# Nanobody variants against NrpRI

The target was the global nitrogen regulator NrpRI from *Methanosarcina mazei*.

Target sequence: MMDPQIERKLIEIMRVIHESDKPIGARAIADELNNRGYDIGERAVRYHLRILDERGFTRKHGYAGRTLTDLGENEMNDALIGDRFGFVISRIEEMAFRTTYNPETDKGDVVVNISYFDKDDFETVIELISYTAHAGYMISPRVRIFEEDSLEMSLPPGKIGIATVCSVTFDGLLLKAGIPVEPAYGGILQIENKKPARFLDLISYSGTSIDPIKIFMNRTPTSVLEVLEKGEGKILANMRQINSSAYEMTGKILKKAEKVGLAGCITLGEIDEYLLGAPVETGKFGAAVVGGINGICALEETGIEIETNPISTMLDYQTMKEI

Starting nanobody, numbered sequentially along the chain: EVQLLESGGGLVQPGGSLRLSCAASGFTFSNYRMYWVRQAPGKGPEWVSGITYTGAYTWYADSVKGRFTISRDNSKNTLYLQMNSLRAEDTAVYYCAAKYYFKGPFDHRGQGTLVTVSS

In silico complex, binder last:
């Protein structure tokens, strides 16, 4: 019996190869898998590629890298159907588990989203992200900029990367204290007079193979700029449920996080009650958290082209600067 | 009363250096992004540089990139512009400006300090 962890890595490598328009090498595969939250080096990718070659799933093209064979395409498609409905939740759970940040010491890793934009837009991106973060519509005012010469991230020429703190960081903080967090919904949240009013739309994390936040960015526009200017409009937010037995401890942990700038939990619900119109199961309470990418949404509202990989990777929070 | 008071201007030879300061009062300095804007004789205003609330990130007009450095000290409510390798075309009145919102005009602007670069 093959180790299930090896089999999952084989499937994920095939998926990266499938998504490439051209043959792809082990370095590029490793970089892409790490951007998706896997911890795998180039040497390990080469080991798995040898297994795929031996099974007849990949074809080598010299220095250009590998493509999938017809057999590999079929095997990958069958495996992907089985994984798609659980992939986002699985990634959230993995990244929450990998969170090591400790608000008491201000040390450790947080979950980040990575966005890419043209370097000619740098001033506008920095101005708007800075304003959005300090207005309280992002998880943290700390960001990290990656330039073309970054050793940590491969960037296309002329692009800049920006890491923003992901809301899954709260899930990780709570999990580290022994509090399991259930991701329930991604949504569009109405803001009235600078305060959360109600969720206008919700997508269950269990009901989608695509991150609800990405779905909303593409289908239902936000009005983050209007919120920033007038205190009225629509932002991205998500909702968790937590067992009622952890109510007091959750409050204490979130309060400590707020003191170090992790202030994105905008509403903590009452036990057994809907939160801002979102359903909450009996025996639980909800926590509404702003989307970590609301500054990115504001940029898109101005017409800037920007690509975002949510729940992308881990970064040491001390390498992120308060903007 | 809101005040932005620039100082440090003067006459300098090409290739020389100056450091401008801007003392802020009457508002919460750390809540504002800060900018330097200049206006050469007979020309319209030109932005020069910007800096985030904390000073963590800065950006510059192409004409000054590599020669000018913006900085701020929030404990002293002061904005700075270090100007090196000055050129005749840098001759202008330099204004410090503060912006709270993302768009629209600057919320506050100083009266300026004259920099003249001449042999």
């Amino acid at each position: 019996m093959m180790d299930p962890q090896i089999e999952r890595k084989l499937i994920e490598i095939m998926r990266v190869i499938h998504e490439s328009d051209k043959p792809i090498g082990a370095r590029a595969i490793a970089d892409e898998l790490n951007n998706r939250g896997y911890d795998i080096g180039e040497r390990a990718v080469r080991y798995h590629l040898r297994i795929l070659d031996e099974r007849g799933f990949t074809r080598k093209h010299g220095y250009a890298g590998r493509t999938l064979t017809d057999l590999g395409e079929n095997e990958m498609n069958d495996a992907l159907i089985g994984d798609r409905f659980g992939f986002v939740i699985s990634r959230i759970e993995e990244m929450a588990f990998r969170t090591t940040y400790n608000p008491e010491t201000d040390k450790g890793d947080v979950v980040v989203n990575i966005s890419y934009f043209d370097k000619d837009d740098f001033e506008t991106v920095i101005e708007l992200i800075s304003y959005t973060a300090h207005a309280g519509y992002m998880i943290s005012p700390r960001v990290r900029i990656f330039e073309e010469d970054s050793l940590e991230m491969s960037l296309p020429p002329g692009k800049i990367g920006i890491a923003t703190v992901c809301s899954v960081t709260f899930d990780g903080l709570l999990l580290k204290a022994g509090i399991p967090v259930e991701p329930a919904y991604g949504g569009i949240l109405q803001i009235e007079n600078k305060k959360p009013a109600r969720f206008l739309d919700l997508i269950s994390y269990s009901g989608t193979s695509i991150d609800p936040i990405k779905i909303f960015m593409n289908r239902t526009p936000t009005s983050v700029l209007e919120v920033l200017e007038k205190g009225e409009g629509k932002i991205l937010a998500n909702m968790r449920q937590i067992n009622s037995s952890a109510y007091e401890m959750t409050g204490k942990i979130l309060k400590k996080a707020e003191k170090v700038g992790l202030a994105g939990c905008i509403t903590l619900g009452e036990i057994d009650e809907y939160l801002l119109g979102a359903p909450v199961e009996t025996g639980k309470f909800g926590a509404a958290v702003v989307g970590g990418i609301n500054g990115i949404c504001a940029l898109e509202e101005t017409g800037i082209e920007i690509e975002t990989n949510p729940i992308s990777t881990m970064l040491d929070y001390q390498t992120m600067k308060e903007i | 009363e809101v005040q932005l008071l620039e100082s440090g201007g003067g006459l300098v030879q090409p290739g020389g250096s100056l450091r401008l300061s801007c003392a802020a009062s009457g508002f919460t300095f750390s809540n504002y992004r800060m900018y330097w804007v200049r206006q050469a004789p007979g020309k319209g205003p030109e932005w020069v540089s910007g800096i985030t609330y904390t000073g963590a990130y800065t950006w510059y007009a192409d004409s000054v990139k590599g020669r000018f450095t913006i900085s701020r000290d929030n404990s002293k409510n002061t904005l700075y512009l270090q100007m090196n390798s000055l050129r005749a075309e840098d001759t202008a009145v330099y204004y410090c400006a503060a912006k709270y919102y993302f768009k629209g005009p600057f919320d506050h602007r100083g009266q300026g300090t004259l920099v003249t670069v001449s042999s």

All structures and binding outcomes described here were predicted by computation, and none was measured.

## CDR1 and CDR2 side chains

Round 1 made the change Y35N in the binder's CDR1, and the variant ranked lower than the starting design. Neither version could be placed reliably on the target, so there were no contacts to explain the difference. The starting sequence remained the working design.

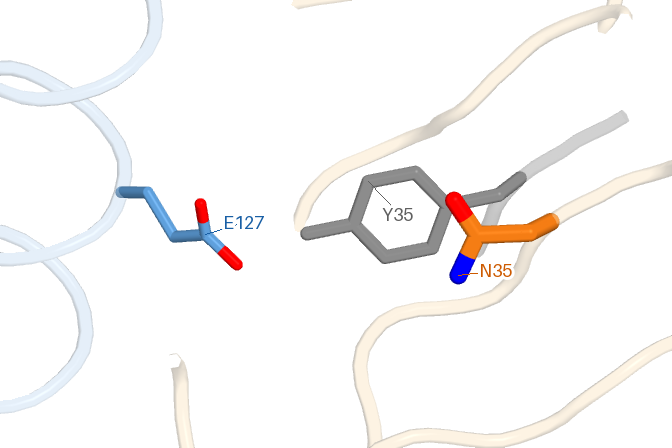
Y35N near target E127, with the old side chain in gray, the new one in orange and the target residue in blue. Here and below, any dashes link polar atoms that lie close in one sampled model; the text counts only contacts that most of the models share.

Round 2 tried Y35H at the same position, and predicted binding improved. The nanobody now settled into a defined position, with H35 hydrogen bonded to target E127. Histidine can donate a hydrogen bond to a carboxylate, but so can tyrosine and asparagine. Its advantage probably lay in reach and shape, with tyrosine too long and asparagine too short. H35 was carried into the working design.

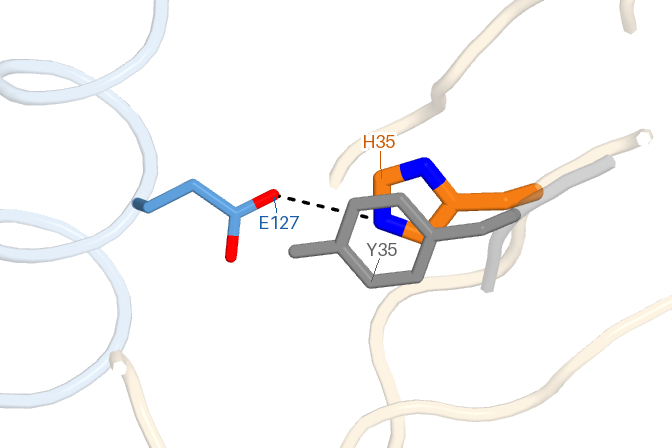
Y35H in CDR1, shown with target E127.

In round 3, the CDR2 change Y53F made the nanobody far less likely to bind, by the model. Y53 had rested against target S130, H134 and I323, whereas the phenylalanine variant had no dependable placement. The only difference was a hydroxyl group, which may suit the polar surroundings of S130 and H134. No hydrogen bond had been seen from it, however, so the contacts did not explain the size of the loss. Y53 stayed.

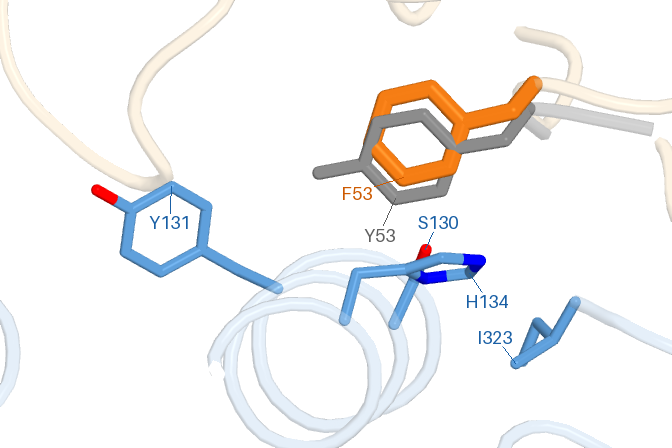
Y53F with target S130, Y131, H134 and I323.

Round 4 introduced R33I in CDR1, which reduced predicted binding. The arginine had lain against target E127 and formed a salt bridge with it, and with isoleucine the binding geometry became uncertain. A short, branched hydrocarbon cannot balance a carboxylate, so losing the charge pairing was the likely cause. R33 was retained.

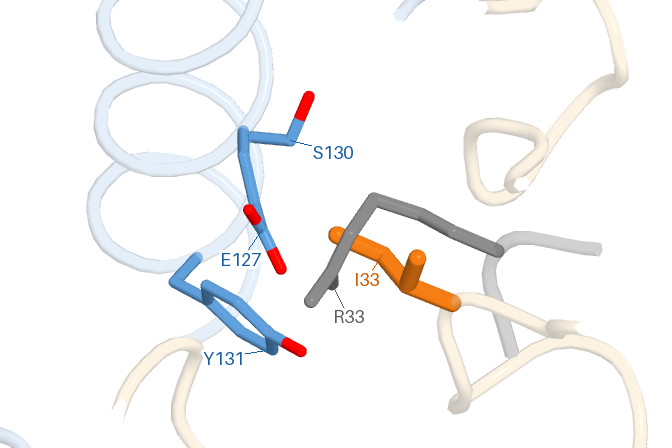
R33I with target E127, S130 and Y131.

## CDR3 and CDR2 position 52

Round 5 tested F102L in CDR3, and the change was computed to be strongly unfavorable. F102 had nestled among target L128, Y131, L225, L228 and E229, a largely hydrophobic patch. With leucine, no trustworthy complex emerged. Since leucine is also nonpolar, the patch seemed to call for more than hydrophobicity, probably the broad, flat surface of an aromatic ring. The working design kept F102.

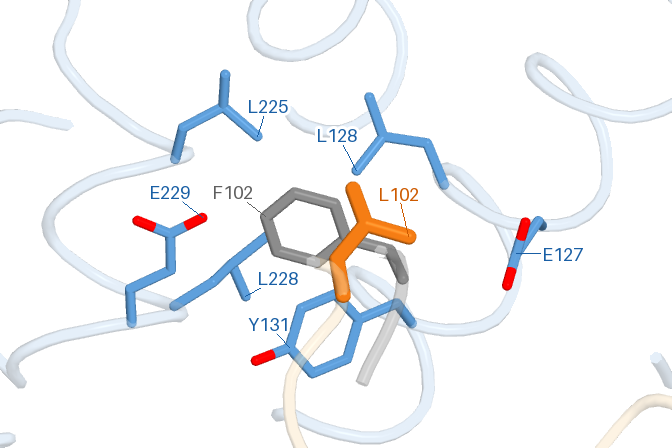
F102L among target E127, L128, Y131, L225, L228 and E229.

Round 6 combined T52M in CDR2 with F102Q in CDR3, and the pair ranked far lower. Before the changes, T52 had touched target I323 and F102 had occupied the hydrophobic patch. Afterward, the nanobody's position was too uncertain to assign contacts. A polar amide would be a poor match for the target's leucines, and methionine may have been too long at position 52, but their effects could not be separated. Both were dropped.

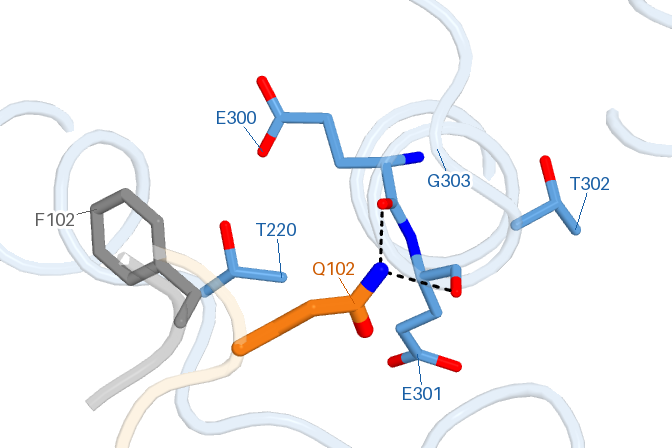
F102Q with target T220, E300, E301, T302 and G303, with the old binder laid onto the new pose.

Round 7 brought two CDR3 changes, K99R and F102W, and together they improved predicted binding. K99 had only grazed target E127, while R99 formed a salt bridge with it, joining binder R33 and H35 around that glutamate. W102 kept the contacts with target L128, Y131 and L225, gave up L228 and E229, and added T124, E127 and T302.

Arginine's longer reach and forked guanidinium group may have suited the carboxylate better, and the larger indole ring may have filled the patch more fully. Neither change was tested alone, so the credit belonged to the pair. Both entered the working design.

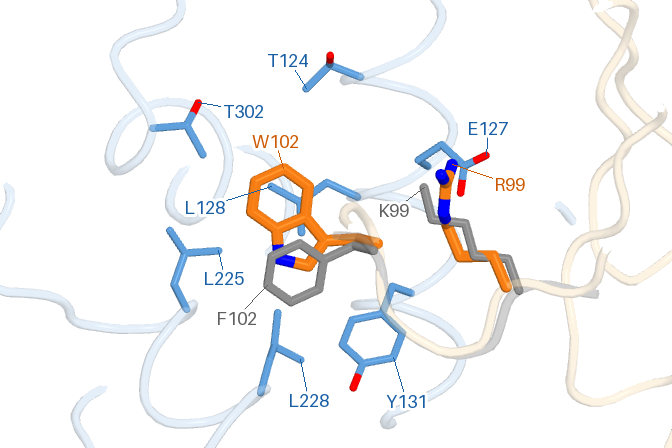
K99R and F102W with target T124, E127, L128, Y131, L225, L228 and T302.

With T52Y in round 8, predicted binding was sharply reduced. The small CDR2 threonine had sat against target I323, and the tyrosine variant lacked a convincing binding mode. One reasonable inference was that this position had little room for a large side chain, which would also fit the earlier variant containing methionine. T52 remained.

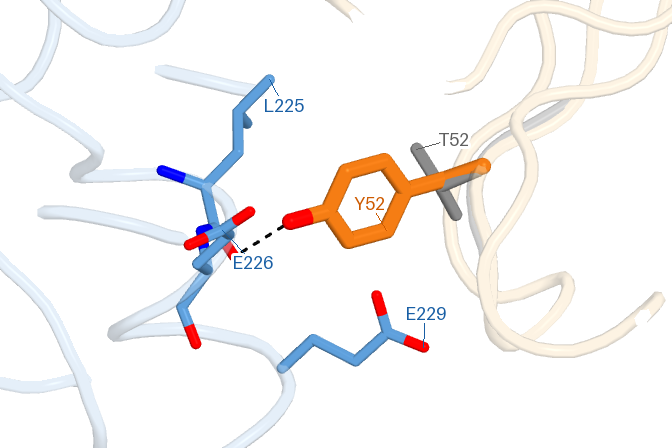
T52Y with target L225, E226 and E229, with the old binder superimposed on the new pose.

## CDR2 position 56 and CDR3 position 102

Round 9 made the CDR2 change A56S and left predicted binding essentially unchanged. Serine leaned on target K321 just as alanine had. Elsewhere, binder Y57 gained contact with target E322 and binder Y101 formed a hydrogen bond to target E229, while binder Y53 lost touch with target I323. The added hydroxyl appeared to be tolerated without any net benefit, and the working design kept alanine.

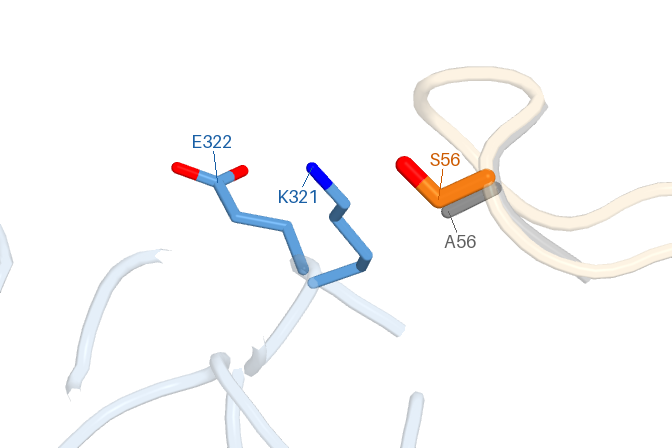
A56S beside target K321 and E322.

Round 10 returned to CDR3 with W102L, which ranked far below the working design. Tryptophan had spread across target T124, E127, L128, Y131, L225 and T302, but the leucine variant could not be positioned with any certainty. This echoed round 5, now with R99 present. The extra arginine evidently could not make up for losing the large aromatic side chain, and W102 was kept.

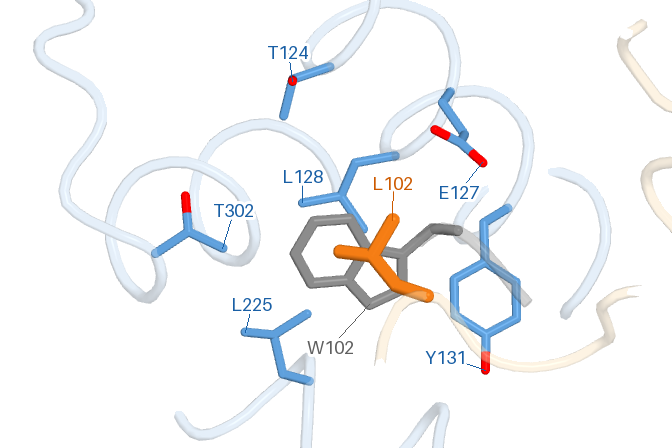
W102L among target T124, E127, L128, Y131, L225 and T302.

In round 11, A56G in CDR2 was computed to be strongly favorable. Alanine had pressed against target K321, whereas glycine only brushed K321 and E322. Binder Y57 gained contact with E322, binder T54 lost both its contact with E322 and its hydrogen bond to that residue's backbone, and binder Y53 moved off target I323.

These contacts did not readily explain so large a gain, especially as the Y57 and Y53 shifts had also appeared with serine. Glycine allows backbone angles that are costly for both alanine and serine, so it may have let the loop sit more comfortably against the end of the target chain. G56 joined the working design.

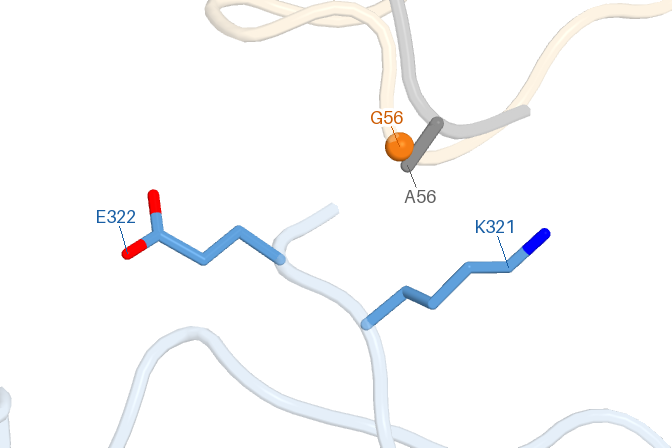
A56G beside target K321 and E322.

## Around the target helix from E127 to H134

Round 12 paired H35R in CDR1 with T52I in CDR2, and the model judged the result much less likely to bind. H35 had hydrogen bonded to target E127 and T52 had contacted target I323, but the new variant gave no reliable arrangement. Another arginine might have crowded binder R33 and R99, or isoleucine might have been too bulky in place of threonine. Either or both could have been responsible, and neither was carried forward.

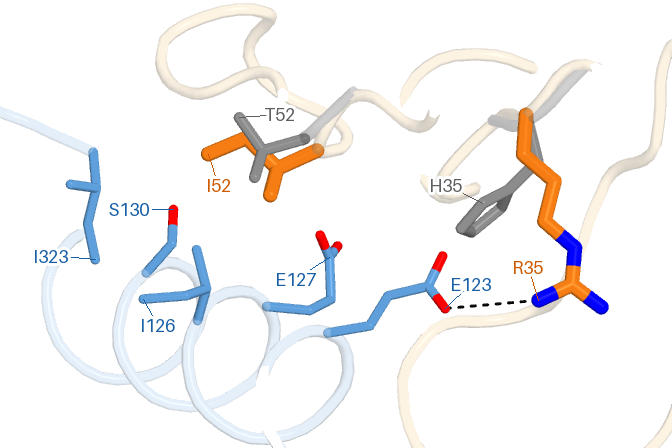
H35R and T52I with target E123, I126, E127, S130 and I323, with the old binder overlaid on the new pose.

Round 13 tried Y101W in CDR3, and the variant ranked about level with the working design. Tyrosine had contacted target Y131, and tryptophan kept that contact while extending to L228 and E229. Binder R33 also came to rest against Y131. The wider footprint brought no clear predicted advantage, perhaps because either ring already supplied the useful contact with Y131. Y101 stayed.

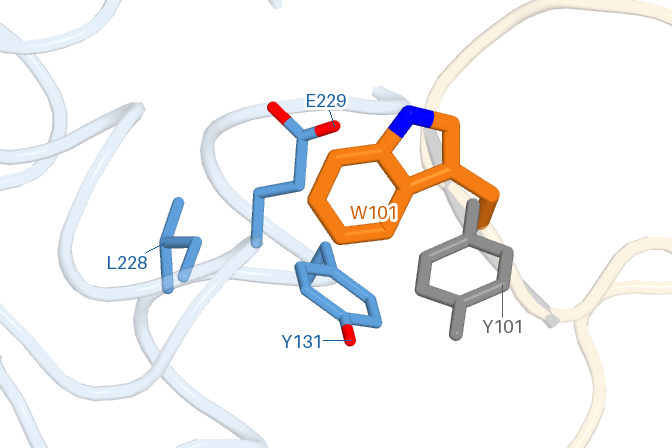
Y101W with target Y131, L228 and E229.

Round 14 placed N31H in CDR1, and predicted binding was slightly reduced. Asparagine had made a hydrogen bond to target H134, while histidine found no consistent partner on the target. The small penalty suggested that this bond was helpful but not central to the interface. N31 was retained.

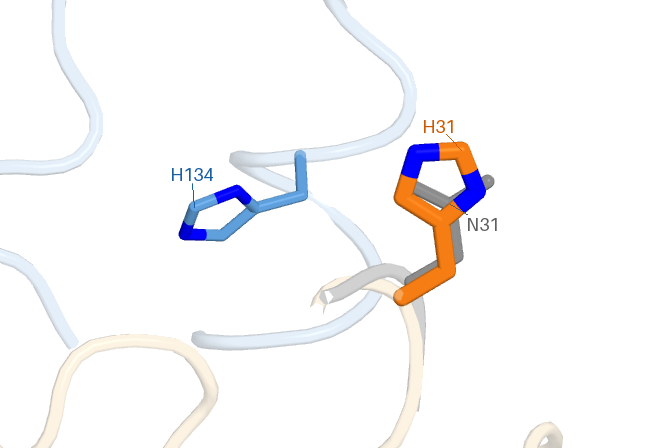
N31H near target H134.

## The interface as a whole

The highest-ranking design was the one from round 11, carrying Y35H, A56G, K99R and F102W. It ranked far above the starting nanobody, and its interface was predicted with confidence.

Final sequence: EVQLLESGGGLVQPGGSLRLSCAASGFTFSNYRMHWVRQAPGKGPEWVSGITYTGGYTWYADSVKGRFTISRDNSKNTLYLQMNSLRAEDTAVYYCAARYYWKGPFDHRGQGTLVTVSS

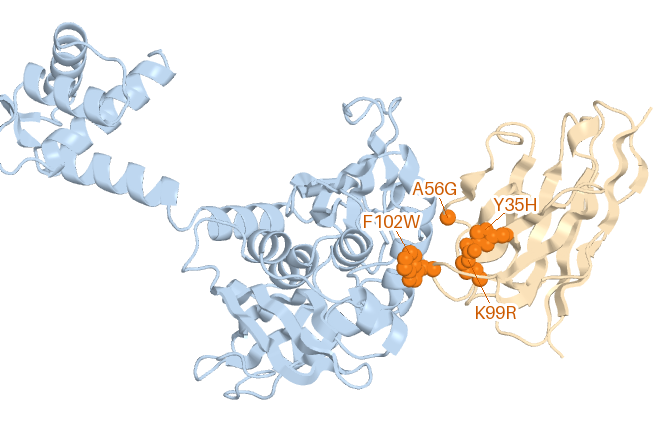
The whole final complex, with the target in pale blue, the binder in pale orange and the side chains that differ from the start as orange spheres.

The predictions favored a binder that surrounded target E127 with positive charge and hydrogen bond donors of suitable length: arginine at binder positions 33 and 99, and histidine at 35. They also favored a large aromatic ring at binder position 102, set against target L128, Y131 and L225. Tryptophan there ranked highest, although its gain over phenylalanine was seen only together with R99.

In CDR2, the preferred residues were a small threonine at 52 beside target I323, tyrosine at 53 against target S130 and H134, and glycine at 56. Binder N31 added a modest predicted benefit, apparently through target H134, and position 101 accepted either tyrosine or tryptophan.

Other binder aromatics completed the modelled interface but were never varied. Y57 hydrogen bonded to the backbone of target V143 and lay against V143, I145 and K321 through I323. W59 covered target F122, E123, I126 and E127, and Y100 contacted target Y131.

The changes to avoid, by these predictions, were leucine at binder position 102, removal of the Y53 hydroxyl, a bulky residue at 52, a hydrophobic replacement for R33, and tyrosine or asparagine at 35.